Tuning a minibinder against a bacterial phosphoribohydrolase

The starting design is a 63-residue minibinder with two helices, set against a bacterial cytokinin riboside 5'-monophosphate phosphoribohydrolase. All structures and binding effects here are predictions from computer-built interfaces, not measurements.

Target: MSAVAVYCGSNMGNEPAYAAGAATLGGVMAERGIRLVYGGGEVGLMGVLADAVTGNGGRAFGVITRALEAKEVAHRGIAELQVVATMHERKAVMADAADAFIMLPGGFGTFDEFFEVLTWTQLGIHAKPCGILDVGGYFDPLRAMLDGAVAAGFVRQAHLDMIIVDDDPGRLLDRLAAWTPVTVGKWLDRADR

Starting design: HKFSKKEIIKMMLMEAYMFMAKLLEEEYLLYLNGDDDGDGISEEEYEDKMSRLFELFMKFVNS

Residues numbered above 100 belong to the target, and all swaps are in the binder. Its first helix runs along a largely hydrophobic surface, from Phe108 and Phe111 past Phe115 to His159. Its second covers Met145 and Phe154, and the loop between them reaches Arg156.

The first mutant is Leu23Ile/Asp39Leu. Leu23 touches Gln122 and His159, while Asp39 forms salt bridges with Arg156 and Lys186. Predicted affinity is higher, and both swaps stay. Ile23 adds Val155 to its neighbors, whereas Leu39 only grazes Arg156. The extra hydrophobic contact may outweigh salt bridges that have to compete with water.

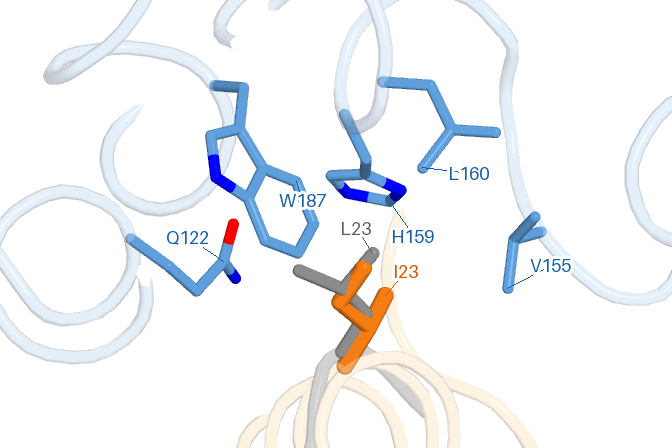
Leu23Ile near Gln122, Val155 and His159, with the old side chain gray, the new one orange and target residues blue. These views use one predicted model apiece and draw its polar contacts as dashes; the description keeps to bonds found in a majority of the models.

Glu15Ile/Leu53Val changes a glutamate lying against Phe111 and Phe115, near the like-charged Asp112, and a leucine touching Phe154. Computed binding drops sharply. The model cannot place this binder reliably, so there are no contacts to interpret. Both new residues branch close to the backbone, which may strain the helices.

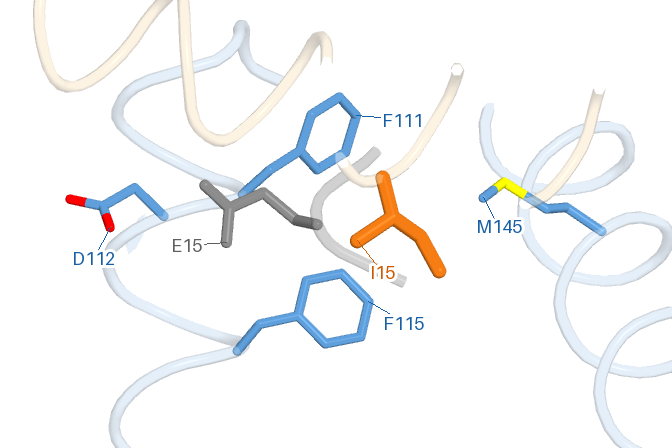
Glu15Ile near Phe111, Asp112 and Phe115.

In Leu39Ala/Phe57Ala, the leucine skims Arg156 and the phenylalanine rests on Met145. The pair is predicted to impair binding. Ala39 makes only glancing contacts, Ala57 hardly reaches Met145, and the binder's Leu56 loses that methionine too. Uncovering it is the likely cost.

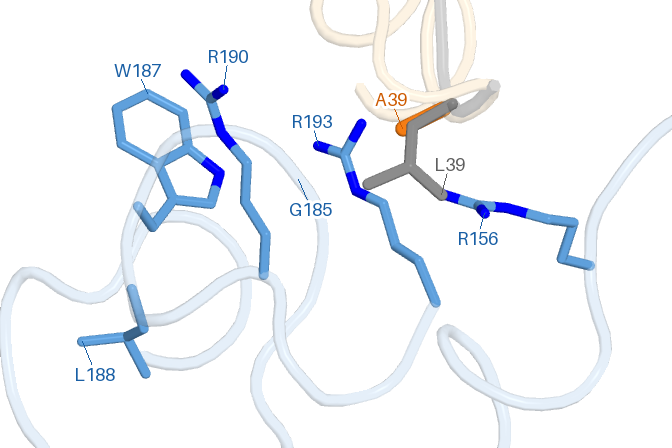
Leu39Ala near Arg156 and Arg193.

Glu27Tyr/Arg52Met replaces a salt bridge partner of Arg156 and an arginine leaning on Phe154. Computed binding goes down. Tyr27 hydrogen-bonds to His159 and the Arg156 backbone, and Met52 still meets Phe154. Those bonds may not make up for the lost charge pair.

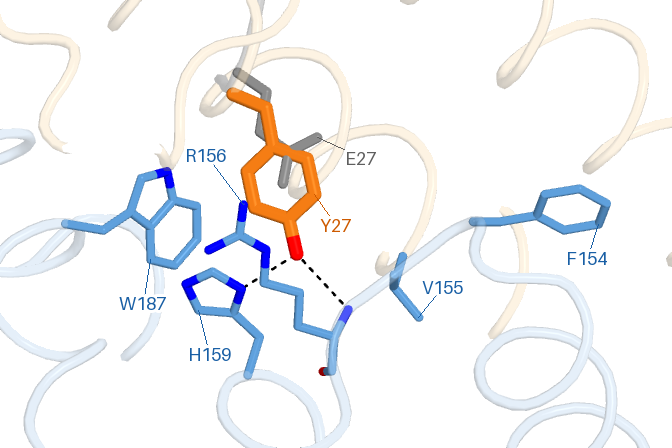
Glu27Tyr near Arg156 and His159.

Next comes Met11Glu/Phe19Trp. Met11 touches Phe108, and Phe19 sits among Phe115, Leu118, Thr119 and Gln122. The mutant is predicted to boost binding and becomes the best design so far. Glu11 touches both Phe108 and Phe111, while Trp19 extends to Leu146, His159, Leu160 and Ile163. The larger ring plausibly fills a hydrophobic pocket more completely, though its effect is not isolated.

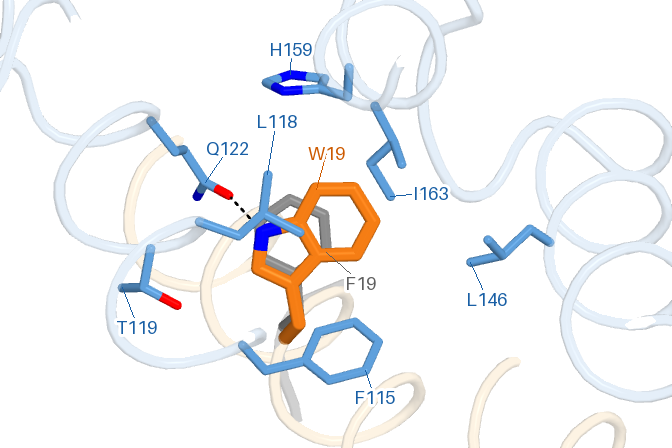
Phe19Trp among Phe115, Leu118, Leu146 and Ile163.

Met12Leu/Met20Tyr swaps two methionines, one against Phe111, Phe139 and Leu142, the other against Leu146, Ala149 and Val155. Predicted affinity is much lower. Both replacements keep those neighbors, and Tyr20 hydrogen-bonds to the Leu146 backbone. However, the binder's Trp19 loses Leu160, its Lys49 loses a hydrogen bond to Gly153, and its Leu53 leaves Phe154. Less flexible side chains may disturb the surrounding fit.

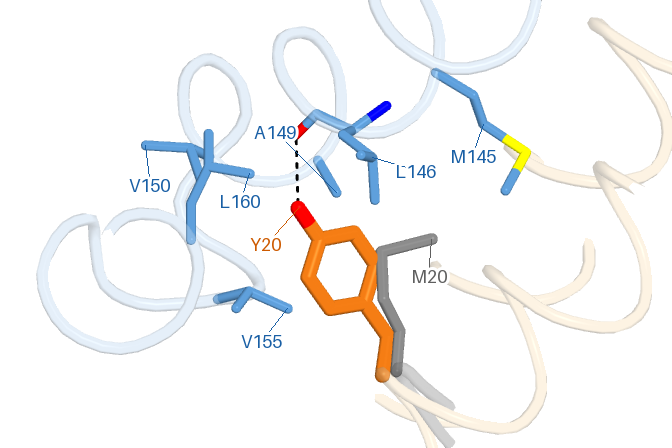
Met20Tyr near Leu146, Ala149 and Val155.

Glu15Lys/Arg52Asn alters the glutamate beside Asp112 and the arginine on Phe154. Computed binding goes up, and both swaps are carried forward. Lys15 forms a salt bridge with Asp112 while still lying against Phe111 and Phe115, and Asn52 retains Phe154. Turning repulsion into attraction is the likeliest explanation.

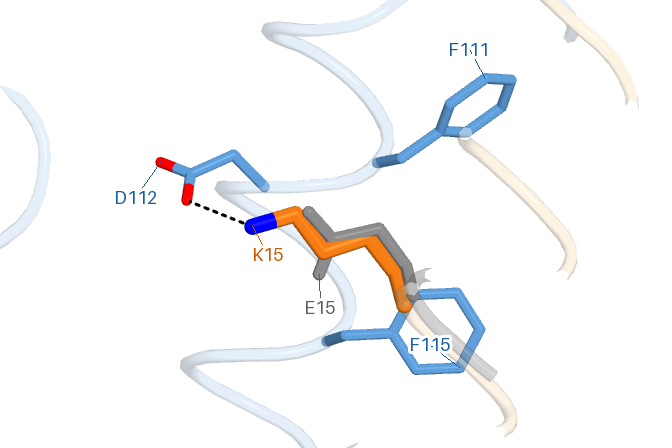
Glu15Lys beside Phe111, Asp112 and Phe115.

Met12Leu/Leu56Ala changes the methionine by Phe111, Phe139 and Leu142, along with a leucine covering Met145 and Ala149. It is predicted to diminish binding greatly. Leu12 keeps the same neighbors, but Ala56 loses both partners and only brushes Phe154. That gap is a plausible cause, although Met12Leu appears in both this mutant and an earlier steep loss.

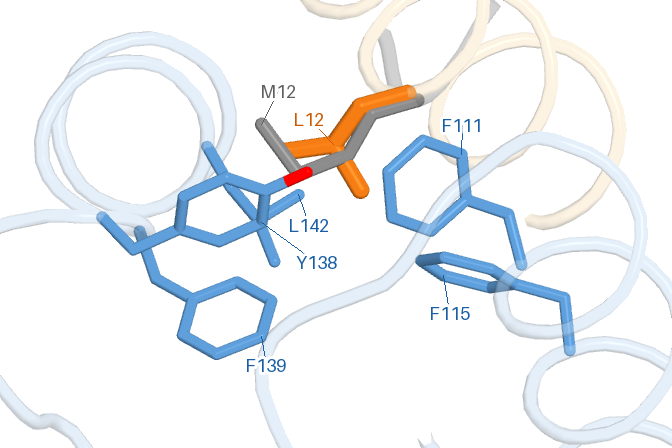
Met12Leu among Phe111, Phe139 and Leu142.

In Glu11His/Leu13Arg, the outgoing glutamate touches Phe108 and Phe111, and the leucine touches Pro141 and Met145. Computed binding falls steeply. Those contacts persist, with new hydrogen bonds from His11 to Asp112 and from Arg13 to the Pro141 backbone, but Leu56 loses Met145. A charge on this hydrophobic patch may cost more than the bonds return.

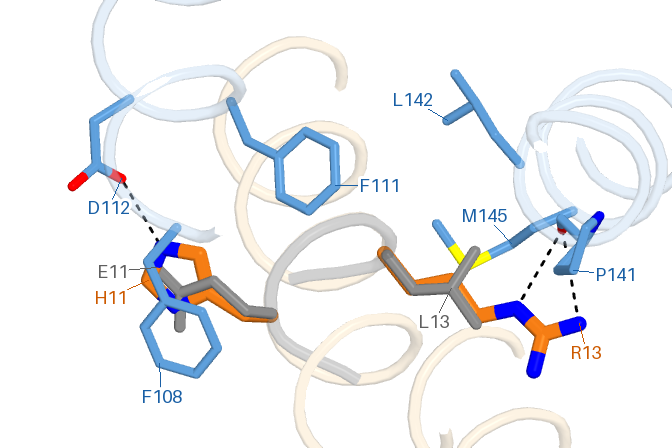
Glu11His/Leu13Arg near Phe108, Asp112, Pro141 and Met145.

Phe3Tyr/Leu39Gln involves two loop residues, one touching Phe108 and the other making a backbone hydrogen bond to Arg156. Predicted affinity is about the same, so neither swap is kept. Tyr3 stays on Phe108, Gln39 adds a hydrogen bond to Arg156 and touches Trp187, and the binder's Asp35 pairs with Arg190. These contacts may be too exposed to count for much.

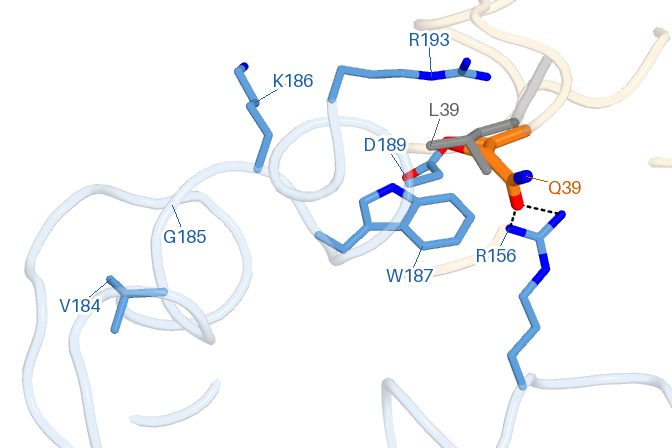
Leu39Gln near Arg156 and Trp187.

Ile8Val/Asp37Leu swaps an isoleucine on Phe111 and an aspartate just within reach of Lys186 and Arg190. Computed binding holds steady, and the best design so far stands. Val8 still meets Phe111, and Leu37 settles against Lys186. Position 8 seems able to spare a carbon.

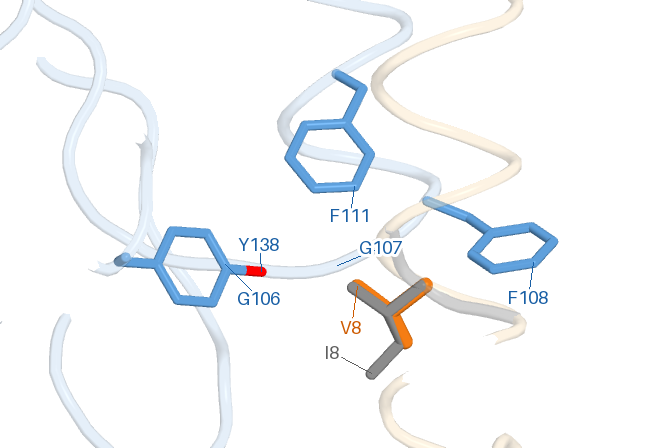
Ile8Val near Phe108 and Phe111.

Lys15Met/Leu56Phe replaces the lysine paired with Asp112 and the leucine over Met145 and Ala149. It is predicted to impair binding severely. Met15 keeps its neighbors but cannot form the salt bridge. Phe56 adds Gly148 and Phe154, while the binder's Phe57 loses Met145 and its Glu11 loses Phe111. Both the missing charge and the added bulk could contribute.

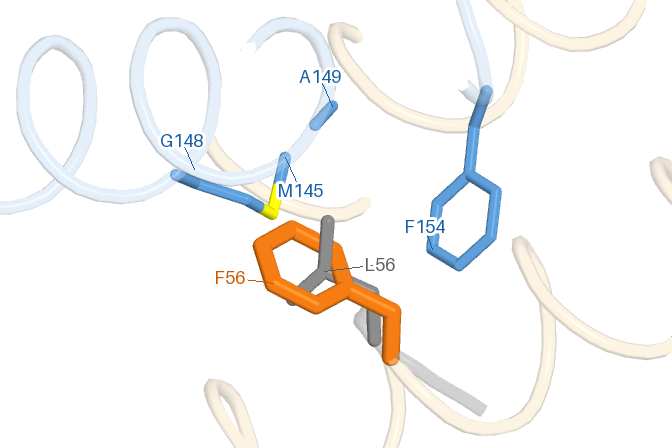
Leu56Phe near Met145, Gly148, Ala149 and Phe154.

Leu24Arg/Leu56Lys changes one leucine that grazes Phe154 and another that covers Met145 and Ala149. Predicted affinity is far lower, and no trustworthy binding arrangement emerges. Two charges beside a hydrophobic surface are probably unfavorable, and they could also upset the binder's fold.

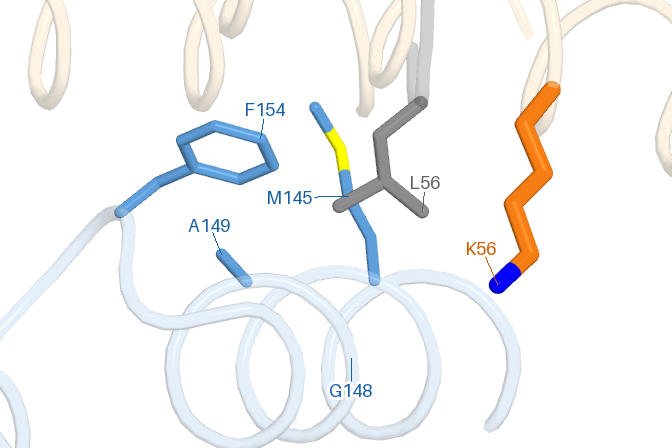
Leu56Lys near Met145, Ala149 and Phe154.

Phe3Tyr/Leu39Glu returns to the phenylalanine on Phe108 and the leucine whose backbone bonds to Arg156. Computed binding is essentially unchanged, and the swaps are set aside. Tyr3 holds its contact, while Glu39 forms a salt bridge with Arg156 and touches Lys186. Again, a polar contact from this loop seems to add little.

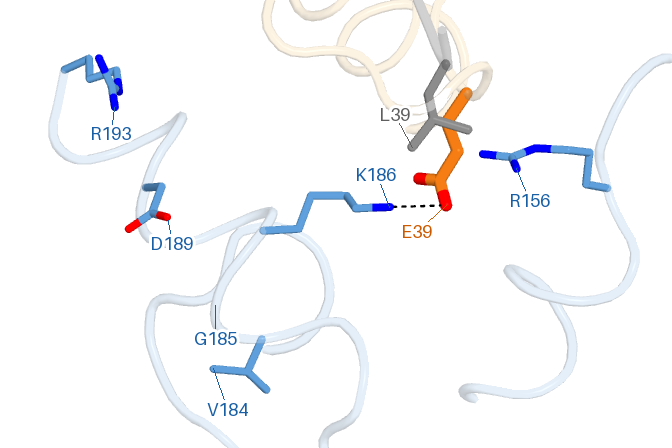
Leu39Glu near Arg156 and Lys186.

Ile8Leu/Leu13Ala alters the isoleucine on Phe111 and the leucine on Pro141 and Met145. Computed binding goes down by a wide margin. Leu8 shifts to Phe108, Ala13 scarcely reaches Met145, and Leu56 loses it as well. Despite some new contacts elsewhere, thinner coverage of Pro141 and Met145 may be responsible.

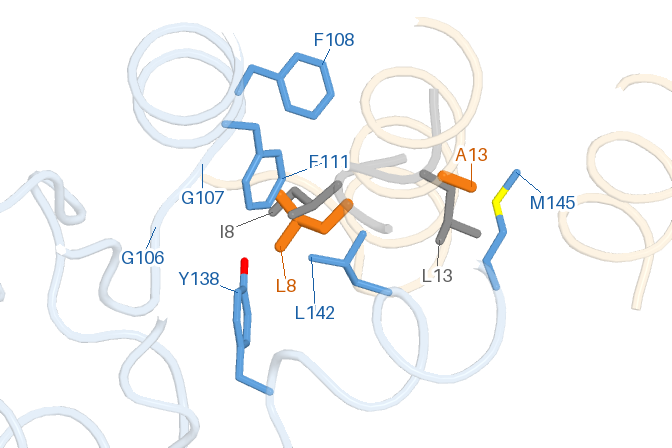
Ile8Leu/Leu13Ala near Phe108, Phe111 and Met145.

The best design overall carries Met11Glu/Glu15Lys/Phe19Trp/Leu23Ile/Asp39Leu/Arg52Asn. Its predicted affinity is far higher than the starting design's, and its interface is modelled with confidence.

Final design: HKFSKKEIIKEMLMKAYMWMAKILEEEYLLYLNGDDDGLGISEEEYEDKMSNLFELFMKFVNS

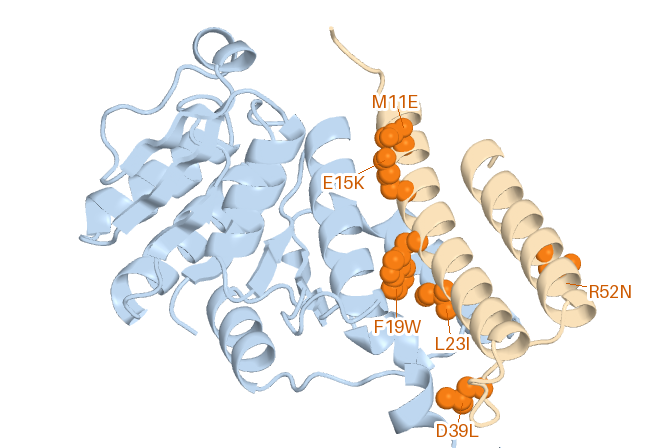
The final complex, with the target pale blue, the binder pale orange and the changed side chains as orange spheres.

Because the swaps came in pairs, lessons about single positions are inferences. The predictions favor a hydrophobic first helix face, with a large aromatic at binder position 19 between Phe115 and Leu146, isoleucine at 23, and flexible methionines at 12 and 20. They also favor complementary charges: lysine at 15 for Asp112 and glutamate at 27 for Arg156.

Around the target's Met145, the models prefer leucines at 13 and 56, supported by Phe57. Every mutant that shrank, enlarged or charged either leucine has much lower predicted affinity, so such swaps look best avoided. Positions 3, 8, 37 and 39 appear more tolerant, and extra hydrogen bonds seem a poor substitute for a snug hydrophobic fit.